# Mutating an antibody against a Nitrospirota plasmid stabilization protein

The target is a plasmid stabilization protein from unclassified Nitrospirota: MGGLSPYRLTYSQVCRSLIKKLHSKIKPALKNEIERLSATPFLGKPLIEEFEGFHSLPYRRYRIIYRVNNQEKVVEIHFVGHRKDFYEDFRKLLKGGFK

The starting antibody Fv, with its heavy chain (HC) and light chain (LC) each numbered sequentially: VH: DVQLQESGPSLVKPSQTLSLTCSVTGDSISDGFWSWIRKFPGNRLEYMGYVLLLVLIDYNPSLKSRISITRDTSKNQYYLDLNSVTTEDTATYYCANGPGYYWGQGTLVTVSA VL: DIVLTQSPATLSVTPGNSVSLSCRASQSVSSAVHWYQQKSHESPRLLIKAASTLMSGIPSRFSGSGSGTDFTLSINSVETEDFGMYFCQQTAYSPFTFGGGTKLEIK

Backbone model:
């Protein structure tokens, strides 16, 4: 069994903006958690139904939504939200608005 | 209650574009995700691509730039175009909700000179 | 792409007996595996989602188990209507991929 090359990480524009707004104490630790996906892309929980193919990575009260693009060897970070609201907020983002 | 039905030609010549329609009843294509899947002779299934919430489109890289999935909400339909077909594209084509939560009846498309 | 290897390719069984169908992934797919049944001249039908969740309307003799790389579909007391093709599918990695199938046939 051979080793796998690490995955590159990409961030959506919205996700970059959300991370920038995080408290300075939270931001480095959350980014470190996301960076674990480069070696272990299935660390997060797979989503089902309308978000089949996406994963949710927990960090404290936050959830990071990402997808693994196996052909390009990329983990695409799409969204960061609160654990209680992230599913509906991501849905709203895709439908053309985030309030 | 959700029903999907494929329609389009059953015979396509090599190098032409295969065009199919999926008509959806019992749910709106503006919600959830809607996909195309094909089954080759010999029982091999291939996931071709999807559209999510009308806006996020993803294609199987094996189809490269040959595939296009589009939609028309006024008709509650979504479409498959597969360009530059060869005999290797002969398959039964299905439209489906999600990865396969509900399937259409399937339509056999033969690519032959 | 993630390769799903289904075994056996063909399984002959006398109705009333129990069987297990295997699906092994080339790398971990967590629990993101679905199982489908396709009878002759029919479209595939979702039996089990997310490795172990039995879909509504599917007989309780069907069950699924596994996580990571090894998954099993079990059928207790096979009935004549159960003969046909069975496919597993992973949805953890893009693109989604299917296994090569197991044909369940009468012995």
């Amino acid at each position: 069994m051979g080793g796998l090359s690490p995955y590159r990480l990409t961030y959506s524009q919205v996700c970059r903006s959300l991370i920038k707004k995080l408290h300075s104490k939270i931001k480095p630790a959350l980014k470190n958690e996301i960076e674990r996906l480069s070696a272990t892309p299935f660390l997060g929980k797979p989503l089902i139904e309308e978000f089949e193919g996406f994963h949710s990575l927990p960090y404290r009260r936050y959830r990071i939504i990402y997808r693994v693009n196996n052909q390009e060897k990329v983990v695409e970070i799409h969204f960061v939200g609160h654990r209680k609201d992230f599913y509906e907020d991501f849905r709203k983002l895709l439908k053309g608005g985030f309030k | 209650d959700v029903q999907l039905q494929e329609s389009g030609p059953s015979l396509v010549k090599p190098s032409q574009t295969l065009s199919l329609t999926c008509s959806v009843t019992g749910d709106s294509i503006s919600d959830g995700f809607w996909s195309w899947i094909r089954k080759f002779p010999g029982n091999r299934l291939e996931y071709m691509g999807y559209v999510l919430l009308l806006v996020l489109i993803d294609y199987n890289p094996s189809l490269k730039s040959r595939i296009s999935i589009t939609r028309d909400t006024s008709k509650n339909q979504y479409y498959l175009d597969l360009n530059s077909v060869t005999t290797e594209d002969t398959a039964t084509y299905y439209c489906a909700n999600g990865p396969g939560y509900y399937w259409g009846q399937g339509t056999l498309v033969t690519v032959s000179a | 792409d993630i390769v799903l290897t289904q075994s056996p390719a063909t399984l002959s069984v006398t109705p009333g007996n129990s069987v297990s169908l295997s699906c092994r992934a080339s790398q971990s797919v967590s629990s993101a595996v679905h199982w489908y049944q396709q009878k002759s001249h029919e479209s595939p039908r979702l039996l089990i989602k997310a490795a172990s969740t039995l879909m509504s309307g599917i007989p309780s003799r069907f069950s699924g188990s596994g996580s990571g790389t090894d998954f099993t579909l079990s059928i207790n007391s096979v009935e004549t209507e159960d003969f046909g093709m069975y496919f597993c599918q992973q949805t953890a990695y893009s693109p989604f991929t299917f296994g090569g199938g197991t044909k369940l046939e009468i012995k």

All structures and binding outcomes here are computed predictions, and none has been measured in the lab.

## HC L53→V / LC H34→D

Is the antibody a worse binder after HC L53→V / LC H34→D than the starting design is? Yes, it is predicted to bind far worse.

HC L53, in CDR-H2, rests against target R91, L94 and K95, while LC H34 hydrogen-bonds to target E52. The variant has no reliable placement on the target, so its contacts are unknown. Valine has less reach than leucine, and aspartate would put a negative charge beside a glutamate. Either could be responsible.

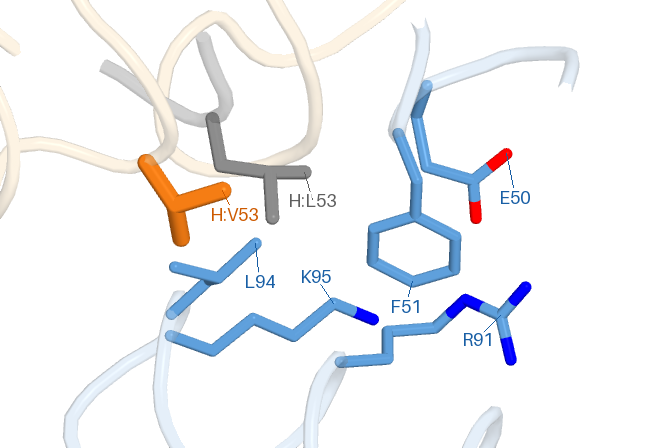
HC L53→V, with the old side chain in gray, the new one in orange, and target E50, F51, R91, L94 and K95 in blue. Throughout, dashed lines are the polar contacts of just the one model drawn; the text goes by what most predictions agree on, which may be fewer bonds.

## HC L53→F / HC V55→T / LC K49→S

True or false: HC L53→F / HC V55→T / LC K49→S makes the antibody a weaker binder? True, its predicted binding becomes much weaker.

HC L53 and HC V55 both touch target L94, and the framework residue LC K49 forms a salt bridge with target E49. The new complex is too uncertain to read. Serine cannot keep that charge pair, which makes it a suspect, though the three mutations cannot be separated here.

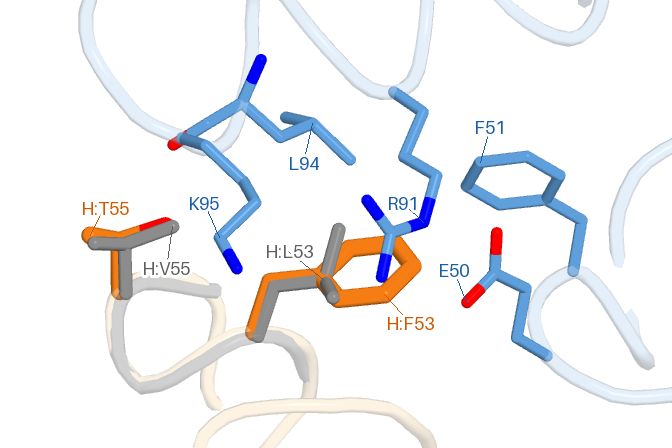
HC L53→F / HC V55→T, overlaid on the earlier design's pose, with target E50, F51, R91, L94 and K95.

## HC G32→R / LC T91→I

Which word fits the binding of the HC G32→R / LC T91→I variant, stronger or weaker? Weaker, by a wide predicted margin.

LC T91 hydrogen-bonds to target E52, and HC G32 only grazes target E50. No dependable binding arrangement emerges after the change. Isoleucine has no hydroxyl to offer the glutamate, and a long arginine may not fit where the loop has a glycine.

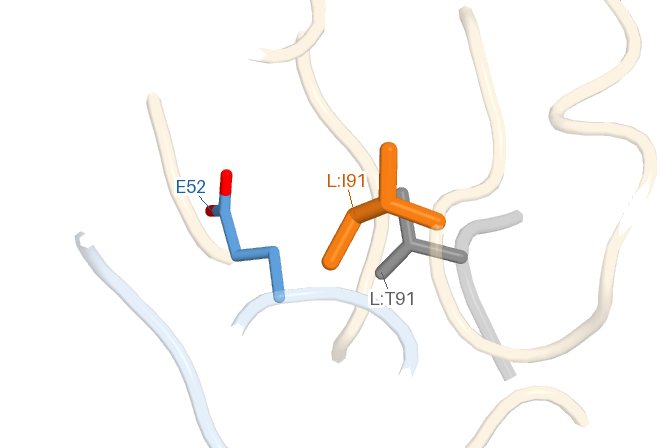
LC T91→I beside target E52.

## HC S30→T / HC L56→S / LC S31→D

Does HC S30→T / HC L56→S / LC S31→D leave a worse binder than the running best? Yes, modelled binding is far worse, and the starting design stays in place.

The two serines only brush target K95 and P46, whereas HC L56 sits against the ring of target F54. The variant cannot be positioned with confidence. Trading that leucine for a small polar side chain plausibly removes useful hydrophobic packing, although the other mutations may contribute.

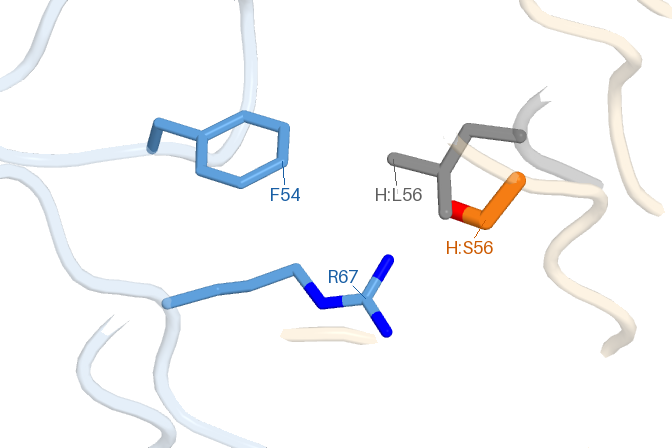
HC L56→S, overlaid on the earlier design's pose, with target F54 and R67.

## HC L54→E / LC S94→T

True or false: HC L54→E / LC S94→T weakens binding? False, the antibody is predicted to bind more strongly, and this variant becomes the running best.

HC L54 has no lasting contact with the target. HC E54 forms a salt bridge with target K95, and both it and HC V55 now make backbone hydrogen bonds with target L94. LC T94 keeps the serine's backbone bonds to target V68 and N70, adds another bond to the V68 backbone, and leans on target R67.

Some contacts with target E49 and P46 disappear. Firmer anchoring of CDR-H2 and CDR-L3 probably outweighs that loss, with the credit belonging to the pair.

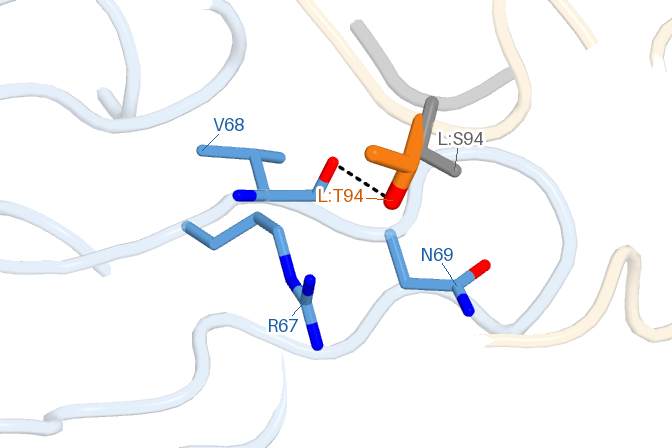
LC S94→T with target R67, V68 and N69.

## HC S30→D / LC Y93→S

Stronger or weaker: which describes binding with HC S30→D / LC Y93→S? Much weaker, according to the prediction.

HC S30 has a backbone hydrogen bond to target K95, which HC D30 hardly reaches. LC Y93 lies against target F42 and V68. LC S93 still touches both, plus target N70, but a serine offers far less surface than an aromatic ring. That thinner packing may matter, as may the loss of the salt bridge between HC D31 and target R91.

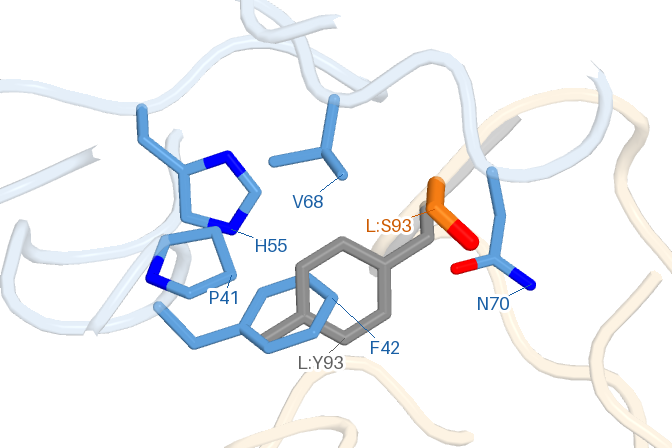
LC Y93→S among target P41, F42, H55, V68 and N70.

## HC S30→F / HC V55→I / HC Y101→A

Is binding worse after HC S30→F / HC V55→I / HC Y101→A than in the running best? Yes, it is computed to be far worse.

In the running best, HC S30 bonds to target K95, HC V55 holds target L94, and HC Y101 hydrogen-bonds to target E52. The variant yields no trustworthy complex. Alanine cannot make the tyrosine's bond, and the two larger side chains might crowd the region around target L94 and K95.

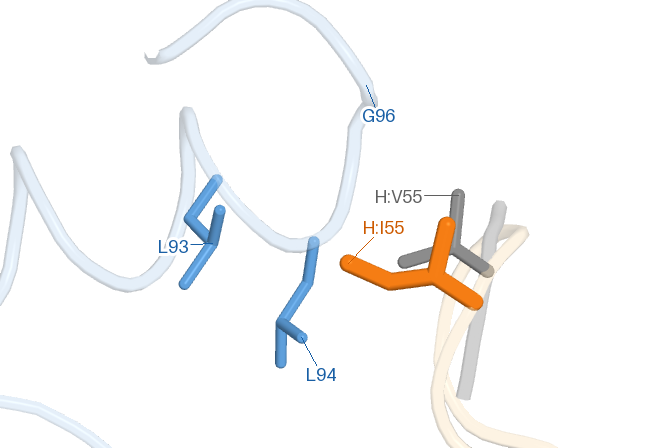
HC V55→I, overlaid on the earlier design's pose, with target L93, L94 and G96.

## HC F33→W / HC Y50→V

True or false: HC F33→W / HC Y50→V gives a weaker binder? True, it is expected to be weaker.

HC F33 contacts target E50 and E52. Tryptophan keeps the second contact and adds a hydrogen bond to the backbone of target E49. Meanwhile, HC V50 loses the tyrosine's bond to target R67, and several CDR-H2 contacts shift. The missing bond, the bulkier ring or both could explain the decline.

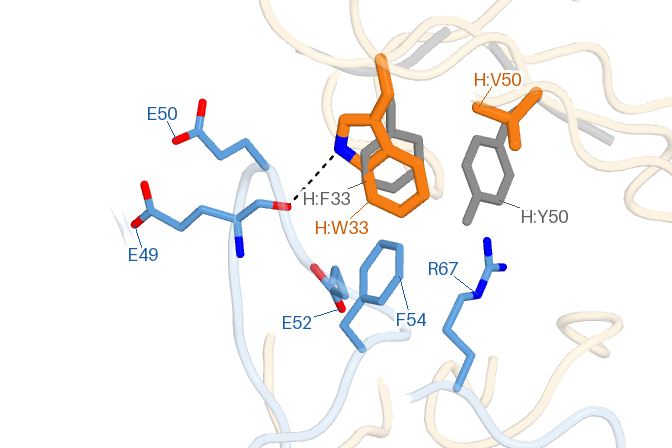
HC F33→W / HC Y50→V with target E49, E50, E52, F54 and R67.

## HC F33→K / HC L53→Y / HC V55→T

Which word suits binding after HC F33→K / HC L53→Y / HC V55→T, stronger or weaker? Stronger in the prediction, so all three mutations join the running best.

HC Y53 keeps the leucine's packing against target F51, R91, L94 and K95, and adds hydrogen bonds to target E50 and R91. HC T55, shaped much like valine, retains its hold on target L94 and makes an extra bond to that backbone. HC K33 gives up aromatic packing for a bond to the backbone of target E52, bringing positive charge to an acidic loop.

Each adds a polar contact, which may together offset the lost links from HC S30 and HC D31 to target K95 and R91.

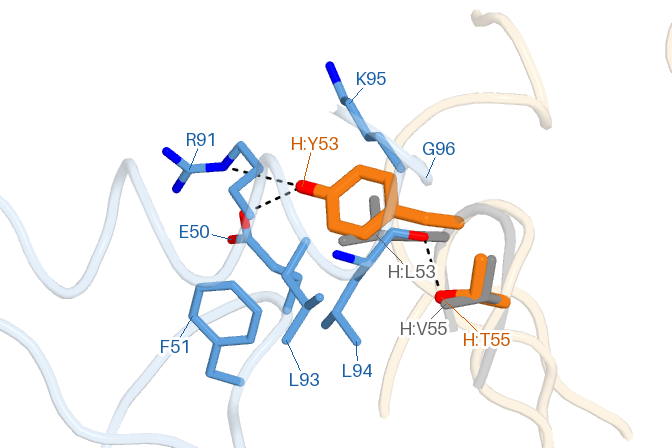
HC L53→Y / HC V55→T with target E50, F51, R91, L93, L94, K95 and G96.

## HC L52→K / HC Y53→F / LC T91→E

Does the antibody bind worse than the running best after HC L52→K / HC Y53→F / LC T91→E? Yes, predicted binding falls sharply.

HC L52 nestles against target E50, F51 and L94, HC Y53 bonds to target E50 and R91, and LC T91 touches target E52. The new contacts cannot be assigned reliably. Lysine would bring a charge into a partly hydrophobic patch, phenylalanine lacks the bonding hydroxyl, and glutamate would probably repel target E52.

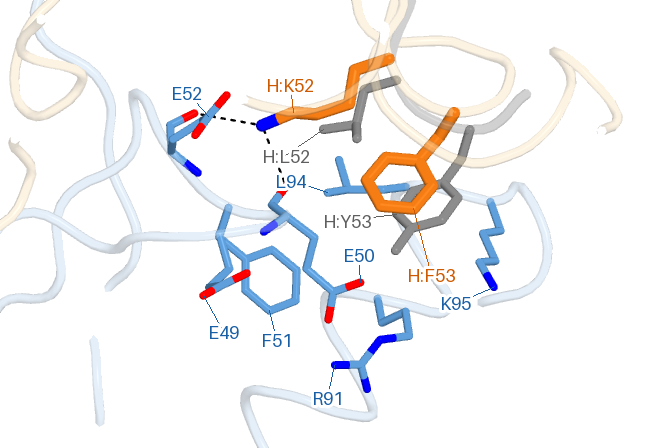
HC L52→K / HC Y53→F with target E49, E50, F51, E52, R91, L94 and K95.

## HC Y53→V / HC Y101→Q

True or false: HC Y53→V / HC Y101→Q loosens the antibody's hold? True, modelled binding is far weaker.

Of the broad patch that HC Y53 covers, valine reaches only target L94, and neighboring HC T55 loses its grip on that residue. HC Q101 also drops the tyrosine's bond to target E52. Both variants with valine at HC 53 fare badly, suggesting that the site needs a larger side chain, though neither tests it alone.

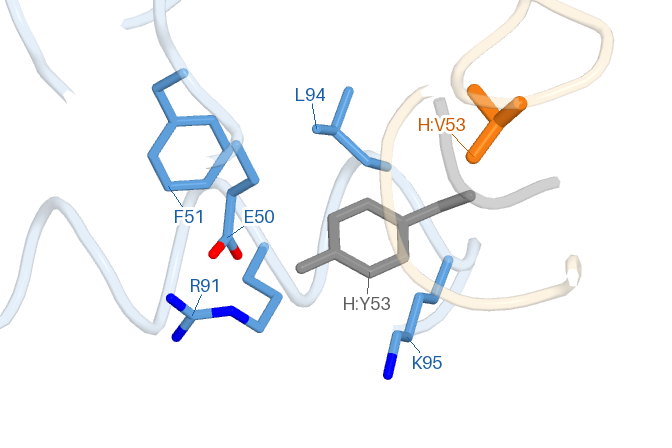
HC Y53→V with target E50, F51, R91, L94 and K95.

## HC D58→I / LC A32→P

Is the HC D58→I / LC A32→P variant a stronger or a weaker binder? Stronger, as computed, and it becomes the running best.

HC I58 gives up the aspartate's salt bridge with target R67 but still lies against that side chain. The arginine also swaps its hydrogen bond with HC Y50 for one with LC T94. LC P32 meets target P46, where alanine has no steady contact. Nonpolar packing and perhaps a stiffer CDR-L1 seem to be worth more here than the charge pair.

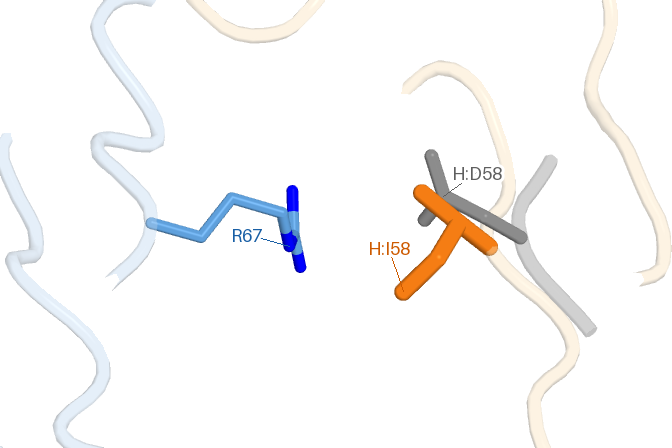
HC D58→I beside target R67.

## HC Y53→F / LC A92→G

Is the antibody a worse binder with HC Y53→F / LC A92→G? No, it is predicted to bind about the same, and the running best is unchanged.

HC F53 loses the hydrogen bond to target E50 but covers the same residues as tyrosine. LC 92 only skims the target as either alanine or glycine. The ring at HC 53 therefore seems to matter more than its hydroxyl, and the earlier variants with phenylalanine there probably suffer from their accompanying mutations.

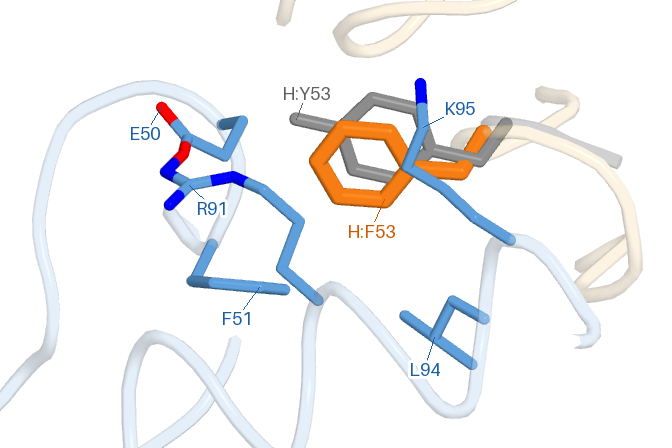
HC Y53→F with target E50, F51, R91, L94 and K95.

## HC I29→V / HC Y101→R

True or false: HC I29→V / HC Y101→R makes binding weaker? False, predicted binding is stronger, and both mutations enter the running best.

The contacts do not readily explain this. HC 29 has no steady target contact before or after, and HC R101 has none to replace the tyrosine's bond to target E52. HC Y50 regains its bond to target R67, but HC D31 and HC K33 lose polar contacts. Longer-range attraction between arginine and the target's acidic loop is one possibility.

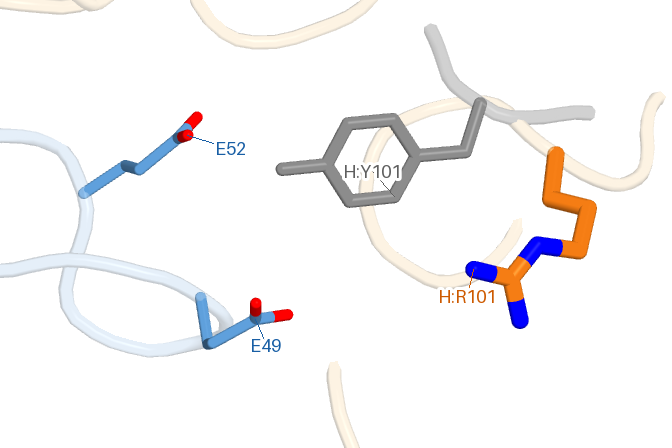
HC Y101→R with target E49 and E52.

## HC D31→N / LC M55→L

Stronger or weaker: which fits binding after HC D31→N / LC M55→L? Neither, as the predictions are about equal, and the mutations are not kept.

HC 31 only grazes target K95 as aspartate or asparagine, and LC 55 makes no lasting contact in either form. Conservative changes at such peripheral sites probably have little to disturb.

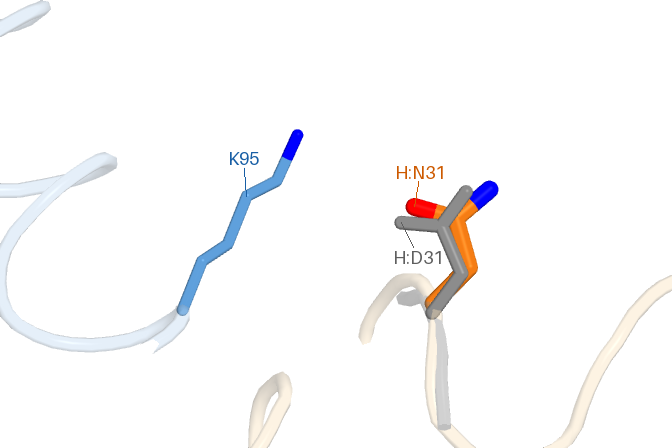
HC D31→N beside target K95.

## What this target wants from a binder

The best design overall carries HC I29→V / F33→K / L53→Y / L54→E / V55→T / D58→I / Y101→R and LC A32→P / S94→T. It is predicted to bind far better than the start, with a confidently modelled interface.

Its sequence: VH: DVQLQESGPSLVKPSQTLSLTCSVTGDSVSDGKWSWIRKFPGNRLEYMGYVLYETLIIYNPSLKSRISITRDTSKNQYYLDLNSVTTEDTATYYCANGPGRYWGQGTLVTVSA VL: DIVLTQSPATLSVTPGNSVSLSCRASQSVSSPVHWYQQKSHESPRLLIKAASTLMSGIPSRFSGSGSGTDFTLSINSVETEDFGMYFCQQTAYTPFTFGGGTKLEIK

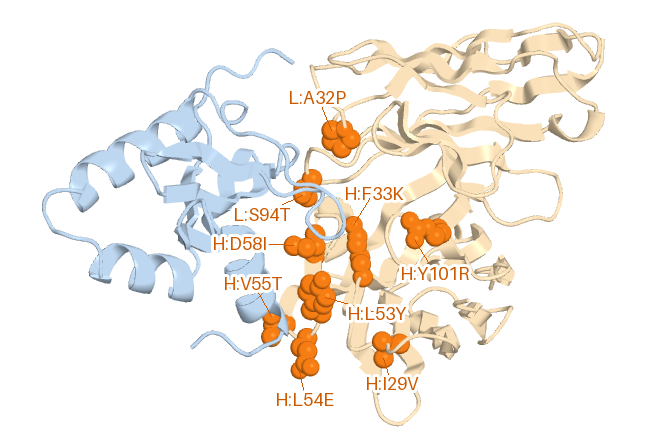
The whole final complex, with the target in pale blue, the antibody in pale orange and side chains that differ from the start as orange spheres.

The predictions favor a CDR-H2 that combines hydrophobic cover with backbone hydrogen bonds. Leucines at HC 52 and HC 56 and an aromatic ring at HC 53 cover target F51, F54 and L94. HC E54 and HC T55 pair with the backbone of target L94, with the glutamate beside target K95.

Around target E49, E50 and E52, they favor hydrogen-bond donors and positive charge: LC H34, LC T91 and LC K49 directly, and perhaps HC K33 and HC R101 from farther away. Along target R67 to N70, they favor hydroxyl-bearing HC Y50 and LC T94 alongside nonpolar HC I58. The rings of LC Y93 and LC P32 cover target F42, V68 and P46.

The predictions argue against acidic side chains facing target E52, a charge at HC 52, and small replacements at HC 50, HC 53, HC 56, LC 49 or LC 93. Every variant combines mutations, so each of these single-position preferences remains an inference.